# Exploring a nanobody interface with a Trp-rich protein

The target, a TIGR02450 family Trp-rich protein from Alteromonadales: MNKLNPKKLLNSKWTAVPAINKEKHFIIIEVEYDEDSNVIACVTEAIISKSQYPISWRDLKNAQNWLQGWK

The starting nanobody (VHH): QVQLVESGGSLVQPGGSLRLSCAASGRTRSILAIGWFRQAPGKEREFVAAIDSVRGTTNYADSAKGRFTLSRDNTKNTVYLQMNSLKPDDTAVYYCAARLDGRNTVDQSEYYYWGQGTQVTVSS

The predicted pose of the binder on its target:
Amino acid sequence: MNKLNPKKLLNSKWTAVPAINKEKHFIIIEVEYDEDSNVIACVTEAIISKSQYPISWRDLKNAQNWLQGWK
Amino acid sequence: QVQLVESGGSLVQPGGSLRLSCAASGRTRSILAIGWFRQAPGKEREFVAAIDSVRGTTNYADSAKGRFTLSRDNTKNTVYLQMNSLKPDDTAVYYCAARLDGRNTVDQSEYYYWGQGTQVTVSS
């Protein structure tokens, strides 16, 4: 399980395993927090295509599908 | 910030049809799913149907299966609920809601933004 600080999600870099539509590298471009600093929304962007997707940010904790950084 | 506005609620006779619309605005790219819920007087709000934003996969409550159909127009950020063969038991305020996190499409506690509701009345 990846350790991640939800306060540092914005601009964090990720590698999908396996690649999603032949794209490996993603960056978090948008995060929304509630008044208690809980993440309520998270948007990622594929680096090559610039395609943007909503995700459940807790999916990034799954080290079988996500590696921290661009690897 | 997501705003949701429902429309299309009306009075109809049993056996009739209505199409409800849910127009989303604001940070719509954050939406994982749009769901429809309903609340009849004196009853708890219940799940009706939902559509996933990425894959367009739909999920229907048993009470809606075969009678209600979801569709979407991504160019207008709008989801439609086509309701056919309406029955008096379908009388309720219908709400659309946006889920931005989580995974449970039928659980209303996972929907963060809600519309104002639109009244559907099925009566002779």

The site spans target strands carrying E30, E32, I40, A41, V43 and Q52 to P54, loop residues including D34, I55 and S56, and a helical stretch from W57 to D59. It mixes hydrophobic surface with charged groups, most of them acidic. The nanobody meets it through its binding loops, CDR1, CDR2 and CDR3. Numbering runs sequentially along each chain and follows no antibody scheme.

All structures and binding changes here come from computation, and none is measured. Each mutant is made from the best design so far and compared with it, and a mutation carries forward only where stated.

## 1. S30G

Binder S30, in CDR1, only grazes target E30, A41, V43 and P54. What happens when S30G removes its side chain?

Predicted binding is essentially unchanged, so the starting design stays. Glycine still brushes V43 and P54, while binder R29 stops resting against V43. The serine side chain seems to contribute little in this setting.

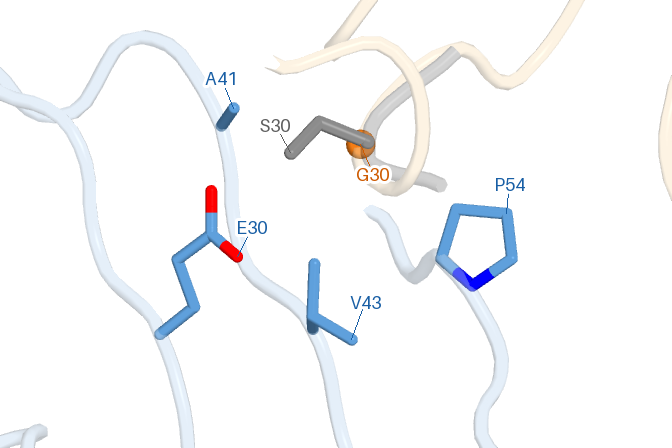
S30G with target E30, A41, V43 and P54; close-ups show the old side chain in gray, the new in orange and target residues in blue. Here and below, any dashes link polar atoms that lie close in one sampled model; the description keeps to bonds found in a majority of the models.

## 2. D101Y

In CDR3, binder D101 hydrogen-bonds to target S56 and forms a salt bridge with target R58. How does D101Y, which trades the acid for an aromatic ring, fare?

It is predicted to diminish binding sharply. The mutant cannot be placed reliably on the target, so its contacts are unknown. Losing the charge that pairs with R58 is a plausible contributor, as is the added bulk.

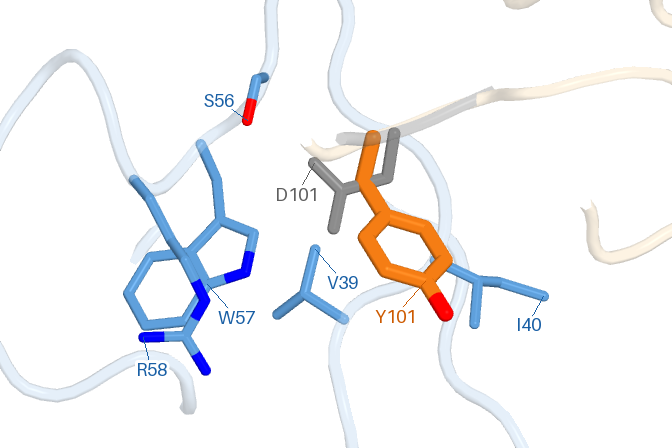
D101Y with target V39, I40, S56, W57 and R58.

## 3. L32W

Binder L32, in CDR1, lies against target P54, I55 and S56. L32W offers this stretch a much larger hydrophobic surface. Does that suit it?

The predicted effect is strongly negative, and no dependable bound arrangement emerges. A broad, rigid indole may simply not fit where leucine does.

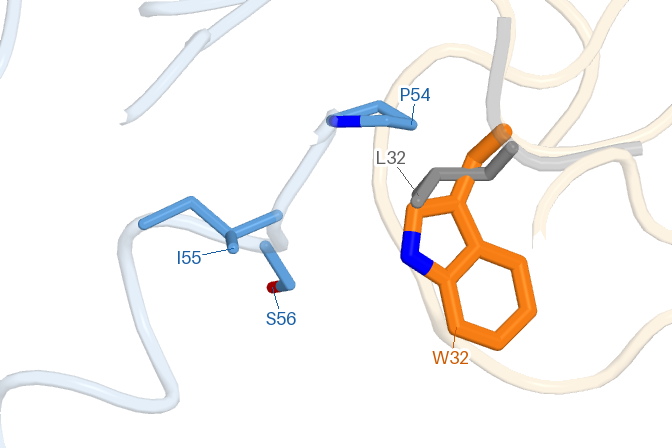
L32W beside target P54, I55 and S56.

## 4. R103K

Binder R103, in CDR3, makes a salt bridge with target D59. R103K keeps the positive charge but changes the group that carries it. Does the difference matter?

This mutation is predicted to diminish binding. Lysine still forms the salt bridge with D59, so the contacts do not explain the loss.

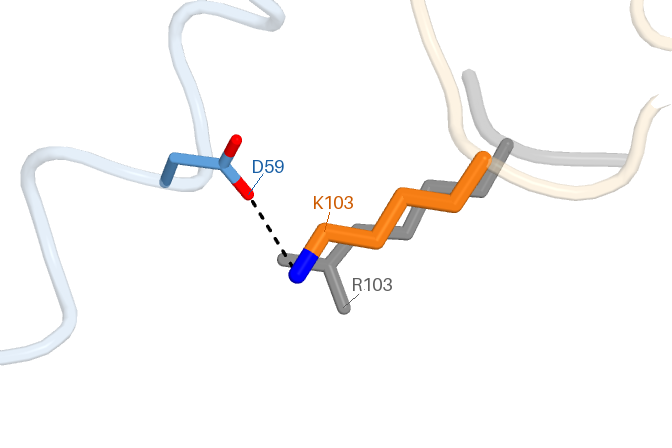
R103K with target D59.

## 5. D101E

D101E lengthens the binder's acid by one carbon, at a position where aspartate bonds to target S56 and pairs with R58. What does the extra reach do?

The predicted effect is negative. Glutamate lies against target I40, S56 and W57 and hydrogen-bonds to S56 and W57, including the W57 backbone, but the R58 salt bridge is gone. The new contacts apparently do not make up for a well-placed charge pair.

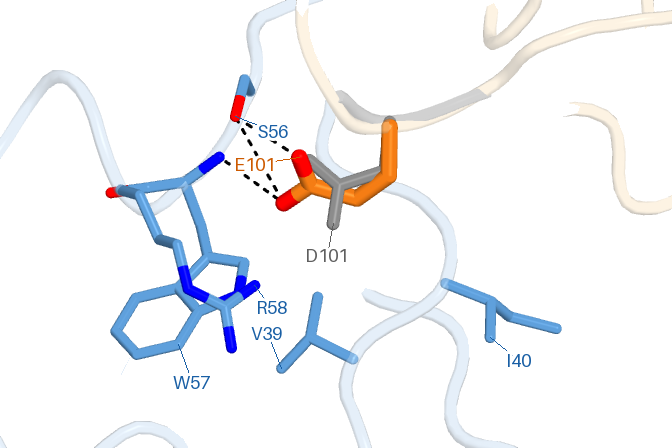
D101E among target V39, I40, S56, W57 and R58.

## 6. L100V

Binder L100, in CDR3, rests on target A41. What follows when L100V substitutes a shorter hydrophobic side chain that branches closer to the backbone?

The change is predicted to boost binding, and this mutant becomes the best design so far. Valine sits against target I40 instead of A41. Its compact shape probably fits this hydrophobic part of the strand more comfortably. L100V carries forward.

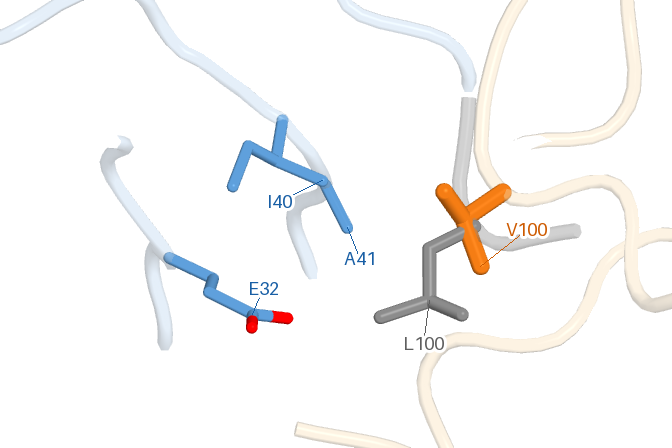
L100V with target E32, I40 and A41.

## 7. D101Y

With valine now next door, binder D101 still engages target S56 and R58. How does D101Y behave in this background?

Again the predicted effect is strongly negative. This time tyrosine can be placed, leaning on target I40 with neither the hydrogen bond nor the salt bridge. Together with D101E, this suggests that the position needs both aspartate's charge and its short length.

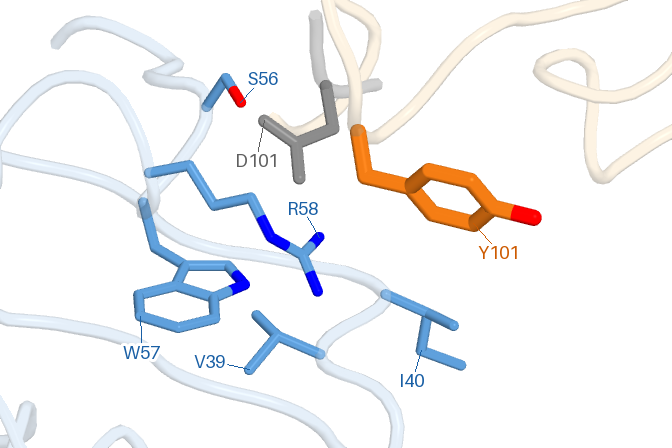
D101Y beside target V39, I40, S56, W57 and R58.

## 8. R103T

Binder R103 now lies against target D59 as well as forming a salt bridge with it. What does R103T, a switch to a short, neutral side chain, do?

Predicted binding stays about level, and arginine is retained. Threonine makes only glancing contact with D59, so the salt bridge appears dispensable here. Lysine keeps that bridge yet fares worse, albeit before L100V, so charge alone cannot account for this position.

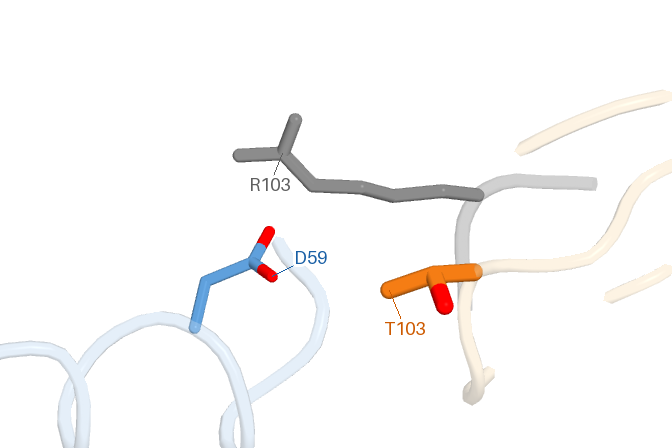
R103T with target D59.

## 9. R29M

In CDR1, binder R29 forms a salt bridge with target E30, hydrogen-bonds to Q52 and rests on V43. R29M supplies a long, flexible side chain without a charge. How does it compare?

It is predicted to diminish binding greatly. The modelled complex is too uncertain to show new contacts. Methionine cannot reproduce arginine's polar bonds to E30 and Q52, which is the likely cost.

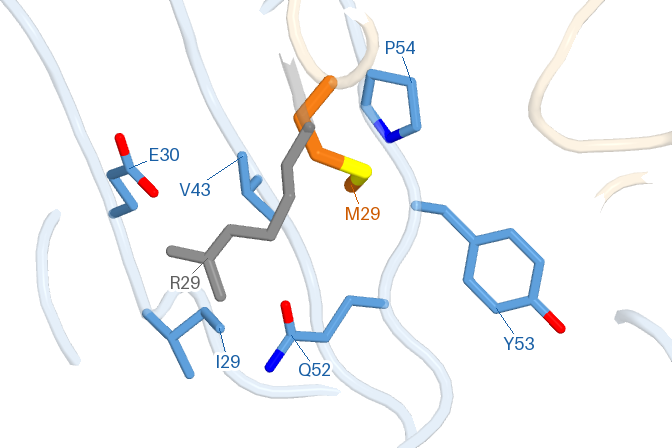
R29M with target I29, E30, V43, Q52, Y53 and P54.

## 10. S30G

In the best design so far, binder S30 sits against target A41. What does S30G do with L100V present?

The predicted effect is positive, and S30G joins L100V in the best design so far. Glycine only skims target A41 and P54, so no new side-chain contact explains the gain. Its backbone freedom may let CDR1 settle better. Since the same mutation is neutral in the starting design, the benefit seems to depend on binder V100.

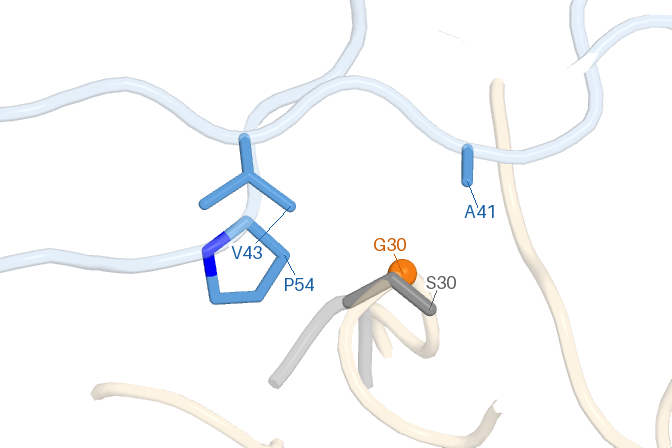
S30G beside target A41, V43 and P54.

## 11. L32F

Binder L32 still covers target P54, I55 and S56. L32F introduces an aromatic side chain smaller than tryptophan's. How is this size received?

Phenylalanine is predicted to diminish binding severely, and the nanobody has no trustworthy placement. As with tryptophan, the likely problem is shape, with a flat ring unable to stand in for a branched aliphatic chain.

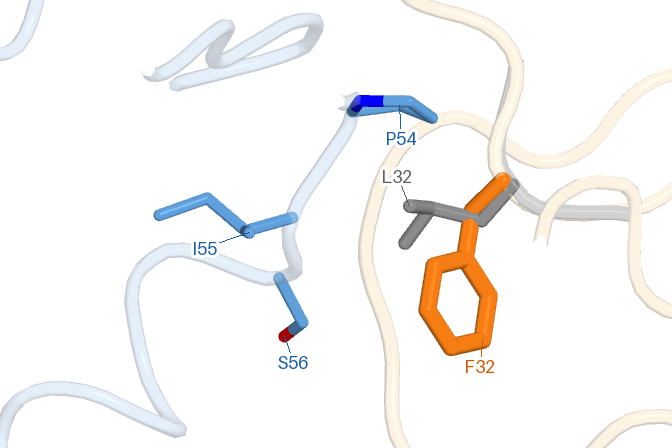
L32F with target P54, I55 and S56.

## 12. Y112W

Binder Y112, in CDR3, now hydrogen-bonds to target D34 and lies against D34 and I40. What comes of enlarging its ring through Y112W?

The predicted effect is negative and large. Tryptophan rests on target N38 instead, and binder Q1 loses a backbone hydrogen bond to target E32. Binder R29, V54 and R103 gain contact with target E30, Y53 and D59, respectively. Those gains apparently cannot replace tyrosine's hold on D34 and I40.

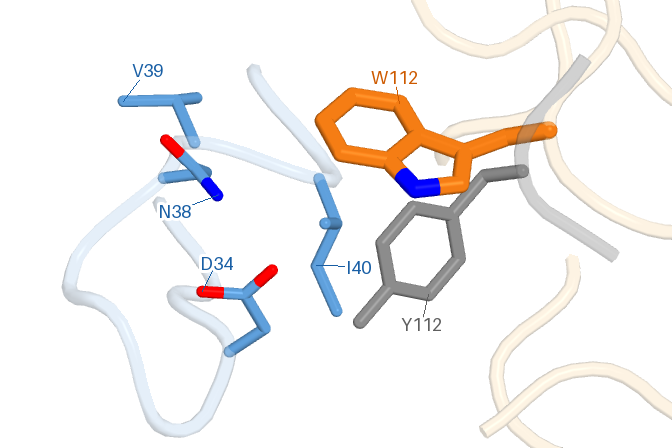
Y112W with target D34, N38, V39 and I40.

## 13. L32T

L32T puts a smaller, branched, partly polar residue where the binder's leucine meets target P54, I55 and S56. Which way does the prediction move?

Threonine is predicted to diminish binding. It keeps P54 and I55 but no longer reaches S56. Binder D101 exchanges its S56 hydrogen bond for one to the target's W57 backbone, binder R103 loses its salt bridge with target D59, and binder Y112 stops lying against target D34. Leucine may therefore help seat CDR3 as well.

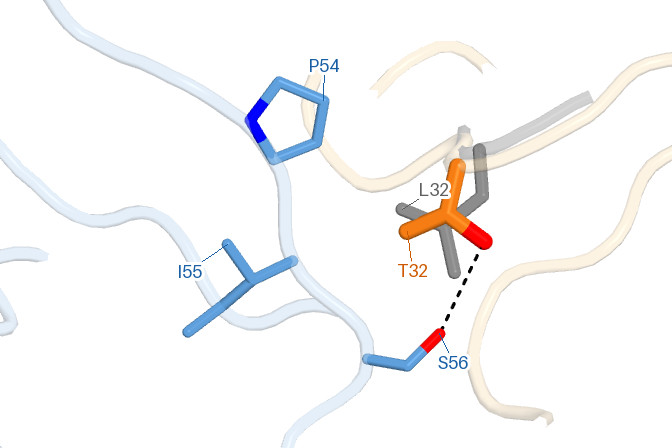
L32T beside target P54, I55 and S56.

## 14. L32P

Proline is largely nonpolar, and its ring locks the backbone. How does L32P serve in place of the binder leucine that lies along target P54 to S56?

A strongly negative effect is predicted, with no credible bound structure. Proline probably both alters the loop's shape and falls short of the surface that leucine covers.

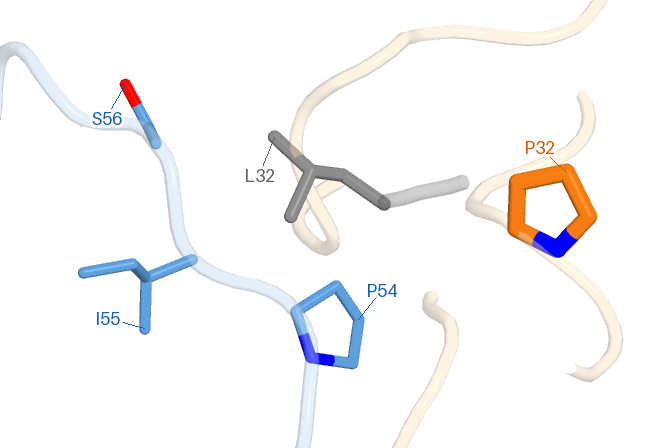
L32P laid onto the earlier design's pose, with target P54, I55 and S56.

## 15. L32D

Aspartate branches at the same point as leucine but carries a negative charge. What does L32D do to the binder's contact with target P54, I55 and S56?

It is predicted to diminish binding steeply, and the nanobody's position is left unresolved. Burying a charge against this mostly nonpolar stretch would likely be costly, because aspartate must shed water with little in return.

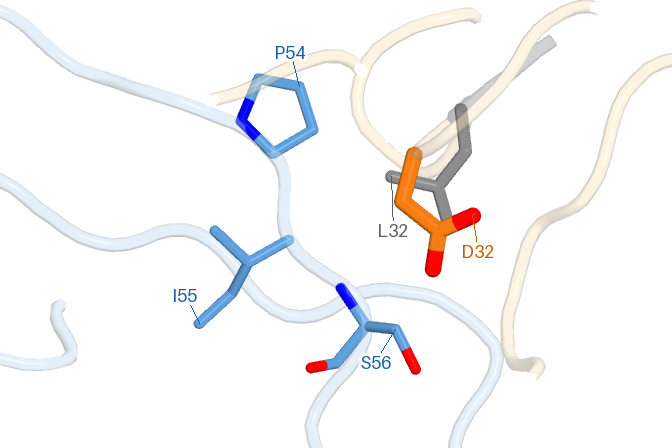
L32D with target P54, I55 and S56.

## 16. R29V

Binder R29 currently pairs with target E30 and hydrogen-bonds to Q52, without resting on nearby V43. How does a short hydrophobic residue, introduced by R29V, perform?

The predicted effect is heavily negative. Valine settles against V43 but makes neither polar bond. Elsewhere, binder R103 gains contact with target D59, and binder Q1 loses its backbone bond to target E32. As with methionine, hydrophobic character seems a poor substitute for arginine's charged tip.

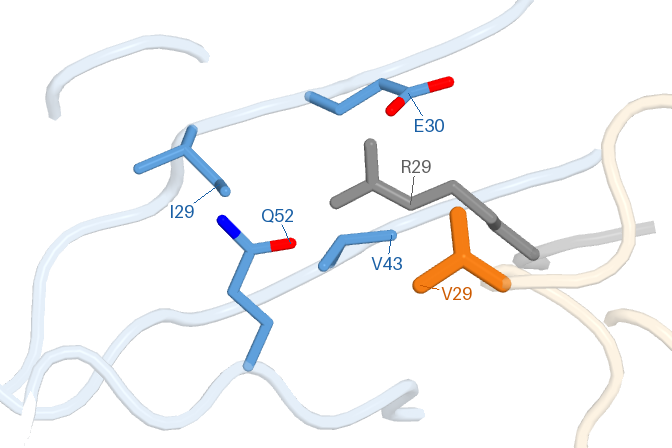
R29V with target I29, E30, V43 and Q52.

## 17. Y112N

Binder Y112 combines a hydrogen bond to target D34 with close contact on D34 and I40. Y112N offers a small side chain that can also hydrogen-bond. What is the result?

This mutation is predicted to diminish binding substantially, and no reliable complex is available to inspect. Asparagine probably lacks the reach and the ring surface. Considered alongside tryptophan, it suggests that tyrosine's particular pairing of ring and hydroxyl matters.

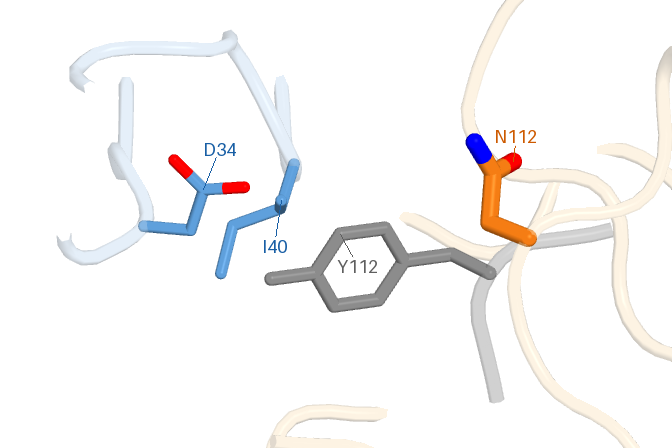
Y112N with target D34 and I40.

## The resulting design and what the target wants

The best design overall carries S30G and L100V: QVQLVESGGSLVQPGGSLRLSCAASGRTRGILAIGWFRQAPGKEREFVAAIDSVRGTTNYADSAKGRFTLSRDNTKNTVYLQMNSLKPDDTAVYYCAARVDGRNTVDQSEYYYWGQGTQVTVSS

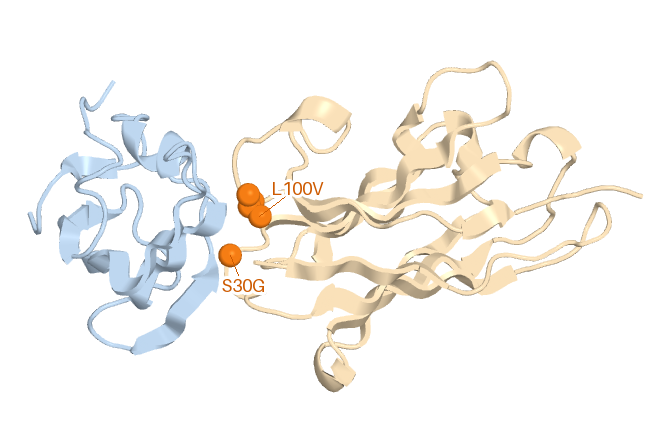
The whole final complex, with the target in pale blue, the binder in pale orange and the side chains that differ from the start as orange spheres.

This design is predicted to bind far better than the starting nanobody, although confidence in its modelled interface is only moderate.

Among the positions tested, binder R29, L32, D101 and Y112 appear to carry the interface. In CDR1, the predictions favor arginine at 29 to reach target E30 and Q52, and leucine at 32 to fit along target P54, I55 and S56. In CDR3, they favor a short acid at 101, which pairs with target R58 and bonds to S56 and W57, and tyrosine at 112 against target D34 and I40.

The predicted gains come from smaller residues beside these anchors: valine at binder 100, facing target I40, and, once that valine is present, glycine at binder 30. Binder 103 is less clear, since threonine is tolerated while lysine is disfavored.

The predictions argue against hydrophobic replacements at binder 29, aromatic, polar or charged residues or proline at 32, a longer acid or a ring at 101, and tryptophan or asparagine at 112. Overall, they favor preserving the anchors' shape and chemistry while adjusting the fit of their neighbors.